Our target is a bacterial DUF2019 domain-containing protein, with this sequence: MKRVKLRNLSVEQLVQLFADLSVQQDMAMMAMLQGDINKLYWKIEAVEDELKARPGDQRSALLPLYNHKNMQVRLKAAHATLALQPQTARAQLEAIAASGWQPQAGDAGMSLLSLDRGIYKPK

The binder we start from is this nanobody: QVQLAESGGGLVQAGGSLRLSCAASGRISSRYIFGWFRQAPGKERDFVAGIRWSSGDTYYADSVKGRFTITRDNYKNTLYLQMDSLKPEDTAVYYCKGAELRGTEVSPDSVWGQGTLVTVSS

The predicted pose of the binder on its target:
């Protein structure tokens, strides 16, 4: 990971990178390339961690991505904002689960189940 | 468990077209992703095109984008790969693959077809 490079990006640039990496992950999922899927998981998490470390926790800047055309971006943004906007993020997960768009609908449903059972505790 | 059988390979001149078929038997859930891969002599098996069974959404490798089209027939449980503007570098054994996705995990019980040879002469 290029730690210095993420620290030099603006919040707007980090949001765009988050979306771009999430689209790339969706494409790796469609190509059934588990190695690439896993690498992108960690790259996305590094961007989330950088936003979280910014003053005031800048993960809230991901909320507009709820309207992104790509369902993986929508799902990742909902997960990344659960700790900050629990009711809003939950409503987004419910919308994704109801959409029938797989695998994101199933993933959202599992997240909702895990939240309800107290297994998943967003930070 | 799903089983896959490819057909439609053959010899074609550069610039020509072929249509590959992949017949799927067994239970196909909405979580399935299907795709075409190819393996040229001495090379690793490479992704060509994928399709999301639930929505019909597609994705293509850059090397075939604009020339190849993946489609599905939900009634026949069959995938197709229409290959246009064929080049000698498209010569390979073409494989169909199917797997369920659970979140970001490709199921370990993914299945491959036996392959169909496509030869593009210059």
């Amino acid at each position: 990971m290029k730690r210095v490079k993420l620290r030099n990006l603006s919040v707007e640039q980090l949001v765009q990178l988050f979306a771009d990496l999430s689209v790339q992950q969706d494409m790796a999922m469609m190509a059934m390339l588990q190695g690439d899927i896993n690498k992108l998981y960690w790259k996305i998490e590094a961007v989330e961690d950088e936003l979280k470390a910014r003053p005031g926790d800048q993960r809230s800047a991901l909320l507009p991505l709820y309207n992104h055309k790509n369902m993986q971006v929508r799902l990742k943004a909902a997960h990344a904002t659960l700790a900050l906007q629990p009711q809003t993020a939950r409503a987004q997960l419910e919308a994704i689960a109801a959409s029938g768009w797989q695998p994101q609908a199933g993933d959202a449903g599992m997240s909702l189940l895990s939240l309800d059972r107290g297994i998943y505790k967003p930070k | 468990q799903v089983q896959l059988a490819e057909s439609g390979g053959g010899l074609v001149q550069a610039g020509g077209s072929l249509r590959l078929s992949c017949a799927a038997s067994g239970r196909i859930s909405s979580r399935y992703i299907f795709g075409w891969f190819r393996q040229a002599p001495g090379k690793e098996r490479d992704f060509v095109a994928g399709i999301r069974w639930s929505s019909g959404d597609t994705y293509y490798a850059d090397s075939v984008k604009g020339r190849f089209t993946i489609t599905r027939d939900n009634y026949k449980n069959t995938l197709y790969l229409q290959m246009d503007s064929l080049k000698p570098e498209d010569t390979a054994v073409y494989y169909c693959k199917g797997a369920e996705l659970r979140g970001t995990e490709v199921s370990p019980d993914s299945v491959w077809g036996q392959g169909t040879l496509v030869t593009v002469s210059s």

Every structure here is a prediction, and every effect on binding is computed from those structures rather than measured.

We begin with one replacement in the binder, F34R, counting residues sequentially along each chain. The predicted outcome is a steep decline in binding. F34, in CDR1, only grazes the target's M32, yet with arginine there the complex cannot be modelled confidently. Perhaps this side chain mainly supports the nanobody's own fold, where a charge would be hard to bury. The starting sequence remains our working design.

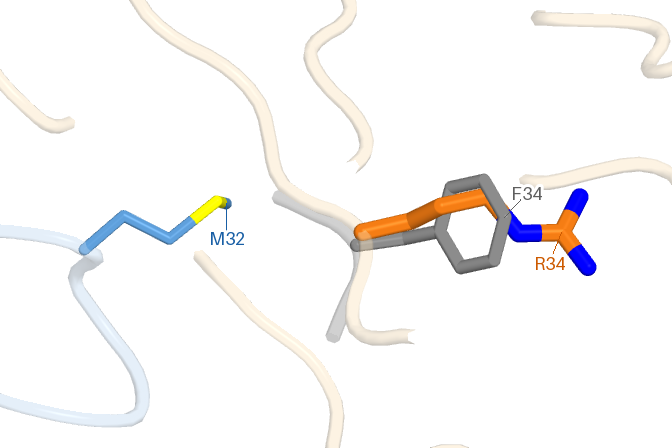
Here is F34R near the target's M32, with the old side chain gray, the new one orange and the target blue. These views use one predicted model apiece and draw its polar contacts as dashes; only those that persist from model to model count as bonds in the text.

Next comes R52V, which is predicted to reduce binding sharply. In CDR2, R52 forms a salt bridge with the target's D26, lies against its M30 and W101, and hydrogen-bonds to the backbone of its Q102. Valine has neither the reach nor the charge for that, which may be why the variant finds no convincing way to dock. We keep the arginine.

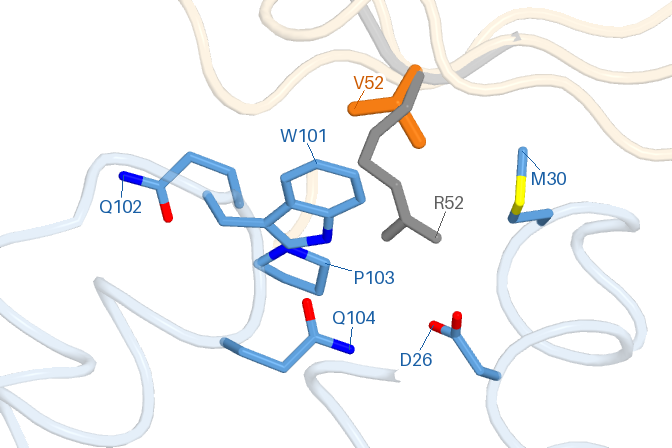
R52V is laid onto the earlier design's pose, among the target's D26, M30, W101 and Q102.

In CDR3, T104R+E105Q is predicted to improve binding. R104 retains threonine's backbone hydrogen bond to the target's Q34 and its contact with target I37, while the longer side chain also reaches target Y41. Q105 hydrogen-bonds to that same Q34, which the glutamate only brushed. Elsewhere, binder I33 slips off target M32. Either replacement could be responsible for the gain, and both enter the working design.

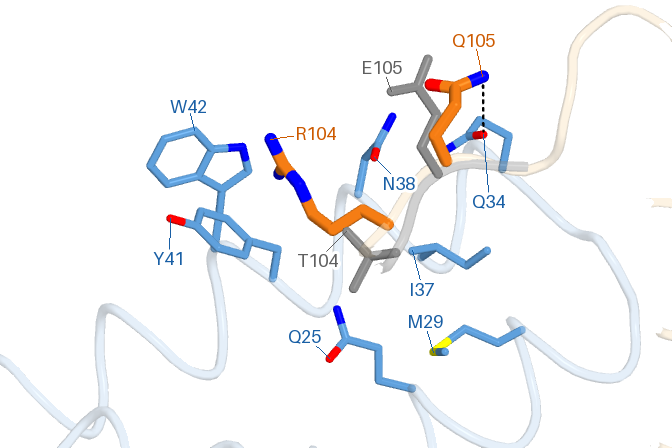
T104R+E105Q is shown with target residues including Q34, I37, N38 and Y41.

F34V+Y59I+R104V+V106F is a large predicted loss for binding. There is actually more nonpolar contact: binder I59 adds target A31, and binder F106 adds target M29 and I37, while the two new valines keep their predecessors' contacts. But the binder's Q105 loses its hydrogen bond to the target's Q34. That may contribute, though we cannot single out a culprit, and we keep none of the four.

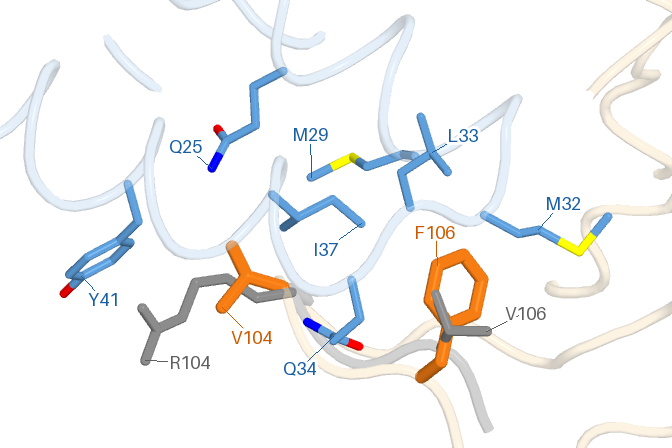
R104V and V106F appear beside the target's M29, M32, Q34, I37 and Y41.

Now a single change, V106I. The computed outcome is essentially no change in binding. Isoleucine preserves the contact with the target's M32 and the backbone hydrogen bond to its Q34, and adds packing against target Q34 and I37. There seems to be room for an extra carbon but little reward for it, so the working design keeps valine.

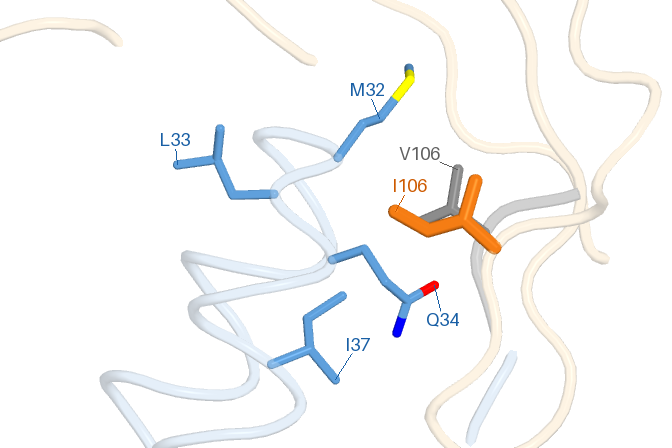
V106I is seen against the target's M32, L33, Q34 and I37.

Relative to the working design, D57K is expected to weaken binding severely. D57, in CDR2, rests against the target's W101; with lysine, no reliable complex emerges. One plausible reading is that reversing the charge disturbs the arrangement around the binder's positive R52, which leans on the same tryptophan. The aspartate stays.

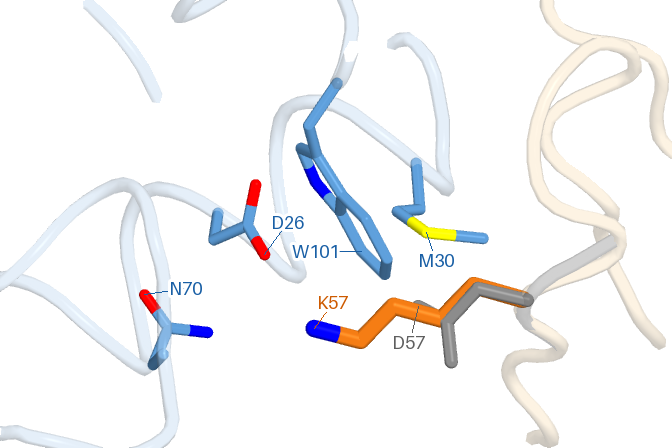
D57K is overlaid on the earlier pose, with the target's D26, M30, N70 and W101.

One position along, T58A is expected to strengthen binding. Threonine and alanine alike make only glancing contact with the target's M30. Elsewhere, binder I33 regains target M32, and binder R52 gives up its hydrogen bond to the backbone of target Q102. These contacts do not really explain the gain, but A58 joins the working design.

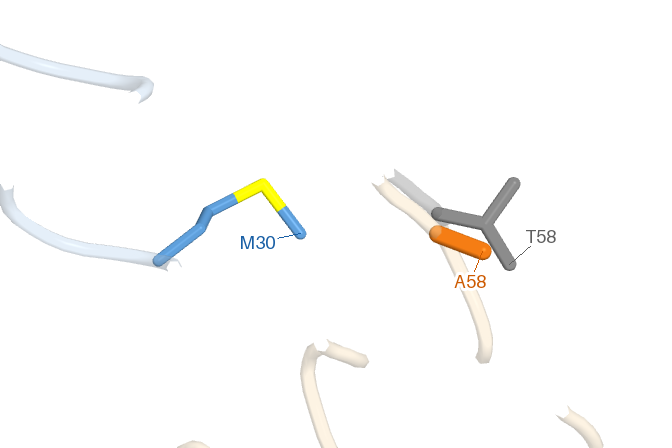
T58A is shown next to the target's M30.

R31H+I51F+D57W+K97Y is, by prediction, a heavy loss for binding. In the working design, R31 touches the target's G106 and pairs with its D107, I51 skims target M30, D57 meets target W101, and K97 lies on target M32. With rings at all four positions, the binder can no longer be placed with confidence. Crowding is a possible cause, but the effects cannot be separated, and we discard the set.

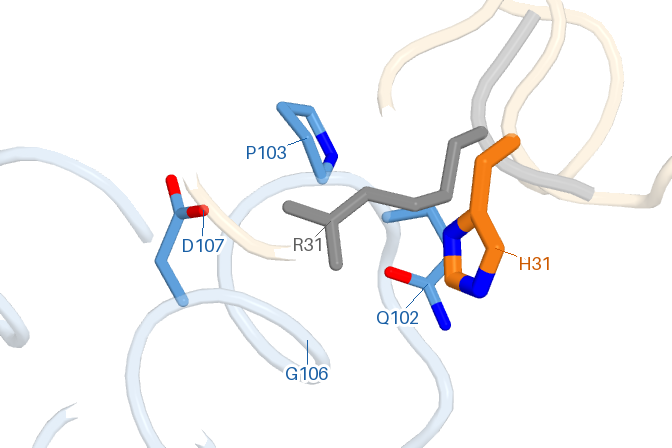
R31H is placed on the earlier pose, near the target's Q102, P103, G106 and D107.

This round changes the binder by E100R, and the predicted result is a decline in binding. Neither glutamate nor arginine at this CDR3 position makes lasting contact with the target, so the contacts offer no explanation. The charge reversal might act indirectly, through the shape of the loop. The working design is unchanged.

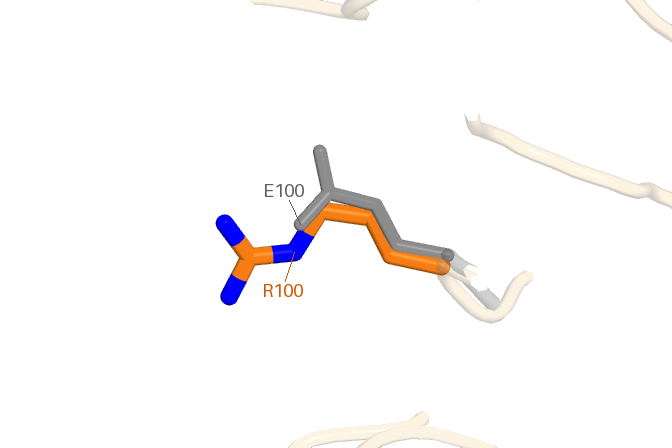
E100R is shown with no target residue close enough to draw.

We return to V106I, now with A58 in place, and it does essentially nothing to predicted binding. Valine already lies against the target's M32 and Q34 here. Isoleucine adds target I37, while the binder's framework residue F37 loses contact with target M32. Again the two side chains look interchangeable, and we stay with valine.

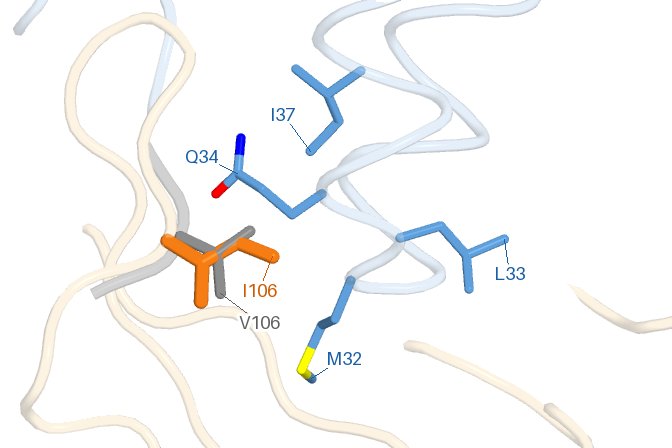
V106I appears among the target's M32, L33, Q34 and I37.

Back in CDR1, R31Y is predicted to make no difference to binding. Tyrosine gives up the salt bridge to the target's D107, but stays on its G106 and picks up its Q102. Binder R52 also recovers its hydrogen bond to that Q102 backbone. The salt bridge therefore looks dispensable, at least when other contacts stand in. We retain R31.

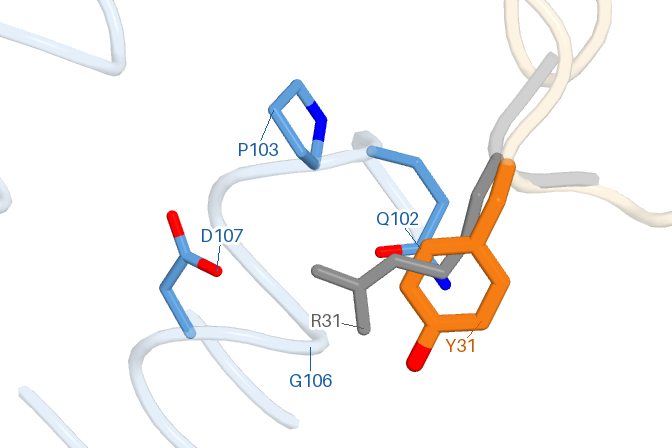
R31Y is drawn with the target's Q102, P103, G106 and D107.

F34L is computed to be binding-neutral. Like phenylalanine, leucine scarcely reaches the target's M32, and binder R52 again regains its bond to the target backbone. Set beside the result for arginine, this suggests that binder position 34 needs a hydrophobic side chain, though not necessarily a ring. The working design keeps F34.

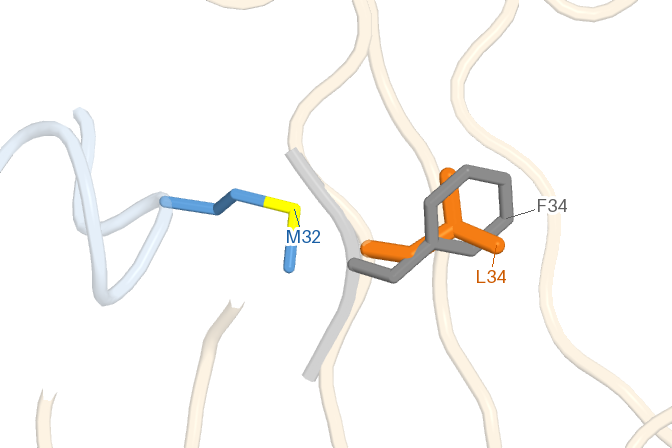
F34L is shown beside the target's M32.

Now we make the replacement R31F, and the modelled outcome is a large drop in binding. Phenylalanine holds neither of arginine's target partners, G106 and D107, and finds no stable substitute; instead, the binder's Y32 settles on target Q102 and P103. The missing salt bridge alone cannot explain this, since tyrosine loses it too. Perhaps without a polar tip at position 31, the loop sits less favorably. We leave this one behind.

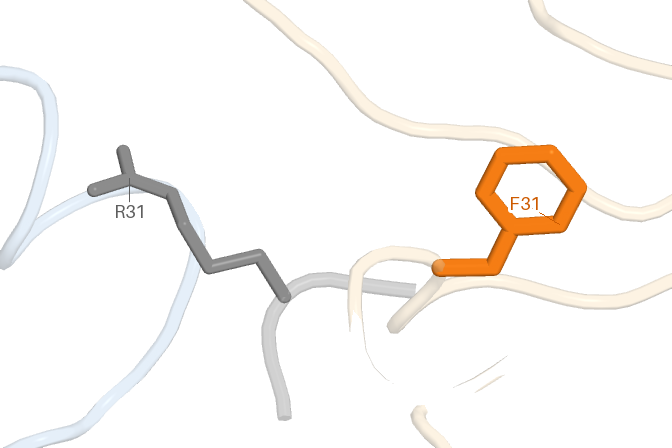
For R31F, the old binder is laid onto the new pose, with no target residue near enough to draw.

The R52D variant is predicted to cut binding drastically. Arginine's salt bridge to target D26 and its packing against target M30 and W101 give way to a complex too uncertain to interpret. Aspartate is short, like valine, and would also bring a negative charge toward D26. Both results suggest that this site wants a long, positive side chain, and R52 stays.

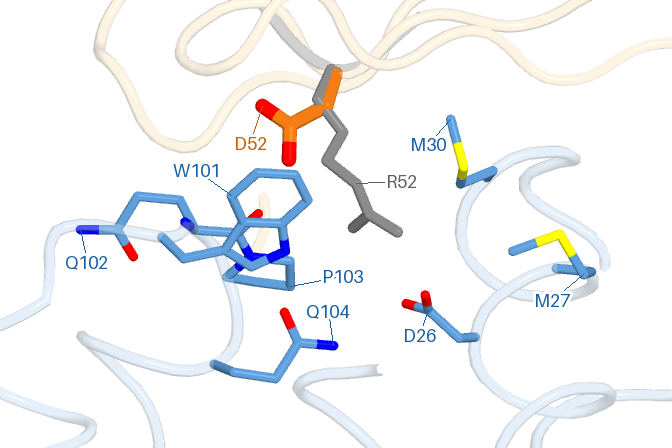
R52D is superimposed on the earlier pose, facing the target's D26, M30, W101 and Q102.

S29D+E100R+L101F+V106I is expected to improve binding. F101 keeps leucine's contacts with the target's M29 and P103 and extends to its I37. I106 makes the same contacts as valine, while binder positions 29 and 100 have no persistent partner before or after. Meanwhile, binder R31 trades target G106 and D107 for Q102, binder F47 gains target M30, binder I33 leaves target M32, and R52 restores its bond to the target backbone.

A broader ring covering a hydrophobic patch is an appealing explanation, but L101F has not been tested alone. Notice also that E100R, unfavorable by itself, is part of a favorable combination. All four replacements go into the working design.

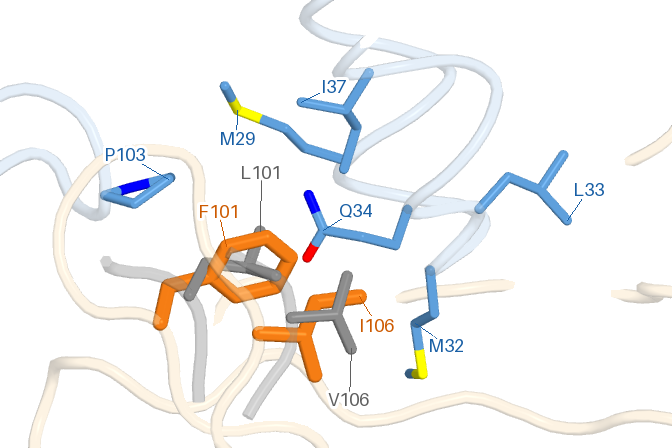
L101F and V106I are shown with the target's M29, M32, Q34, I37 and P103.

I33V+R52K+F101Y+Q105D is a major loss for predicted binding. Beforehand, I33 touches target M30, R52 bridges to target D26, F101 covers target M29, I37 and P103, and Q105 hydrogen-bonds to target Q34. Afterwards, there is no trustworthy docked arrangement. Lysine keeps arginine's charge but lacks its flat, hydrogen-bonding guanidinium group, making R52K a reasonable suspect, though any of the four could contribute. None is kept.

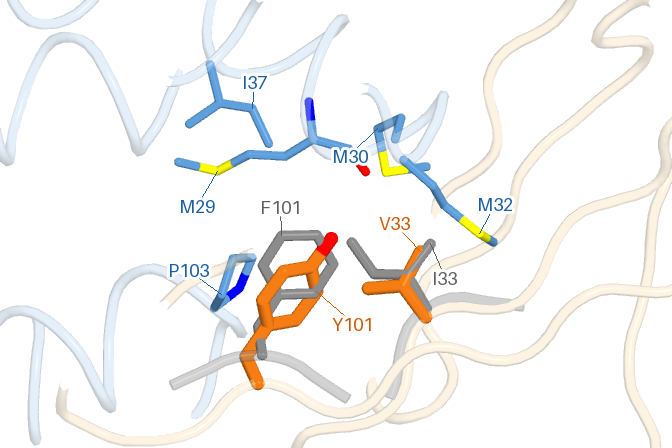
F101Y and I33V are set on the earlier pose, near the target's M29, M30, M32, I37 and P103.

Our best design thus carries S29D+T58A+E100R+L101F+T104R+E105Q+V106I. It is predicted to bind far better than the start, with a confidently modelled interface, and its sequence is: QVQLAESGGGLVQAGGSLRLSCAASGRIDSRYIFGWFRQAPGKERDFVAGIRWSSGDAYYADSVKGRFTITRDNYKNTLYLQMDSLKPEDTAVYYCKGARFRGRQISPDSVWGQGTLVTVSS

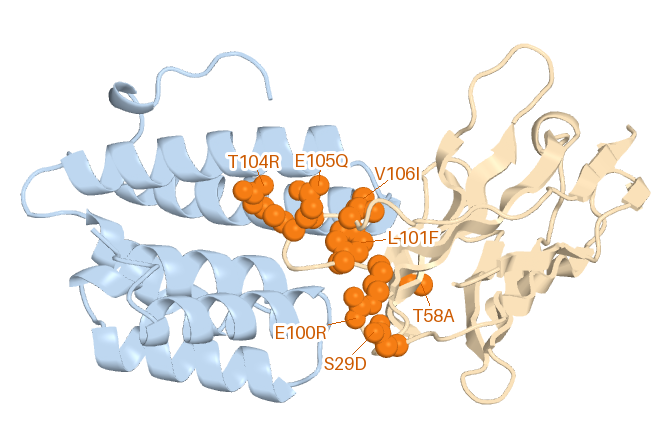
In the whole final complex, the target is pale blue, the binder pale orange, and the side chains that differ from the start are orange spheres.

So what does this target want from a binder? In CDR2, the predictions favor arginine at 52, pairing with target D26 and lying against target M30 and W101. Around it, they favor small polar side chains at 54, 55 and 57 against target W101 and Q102, alanine at 58, and tyrosine at 59 over target M27 and M30.

The target's M30, A31 and M32 call for nonpolar cover, supplied by the binder's I33, F37, F47 and A99, the side chain of K97, and valine or isoleucine at 106. In CDR3, the favored combination puts a large hydrophobic residue at 101 across target M29, I37 and P103, and arginine at 104 along target I37 and Y41, with a hydrogen bond to target N38. The target's Q34 is held by glutamine at 105 and by the backbone at 104 and 106.

The predictions argue against short or acidic side chains at binder position 52, lysine at 57, arginine at 34 and phenylalanine at 31. Nor do they reward extra packing for its own sake: they favor covering the methionine-rich surface while keeping the polar links to the target's D26 and Q34.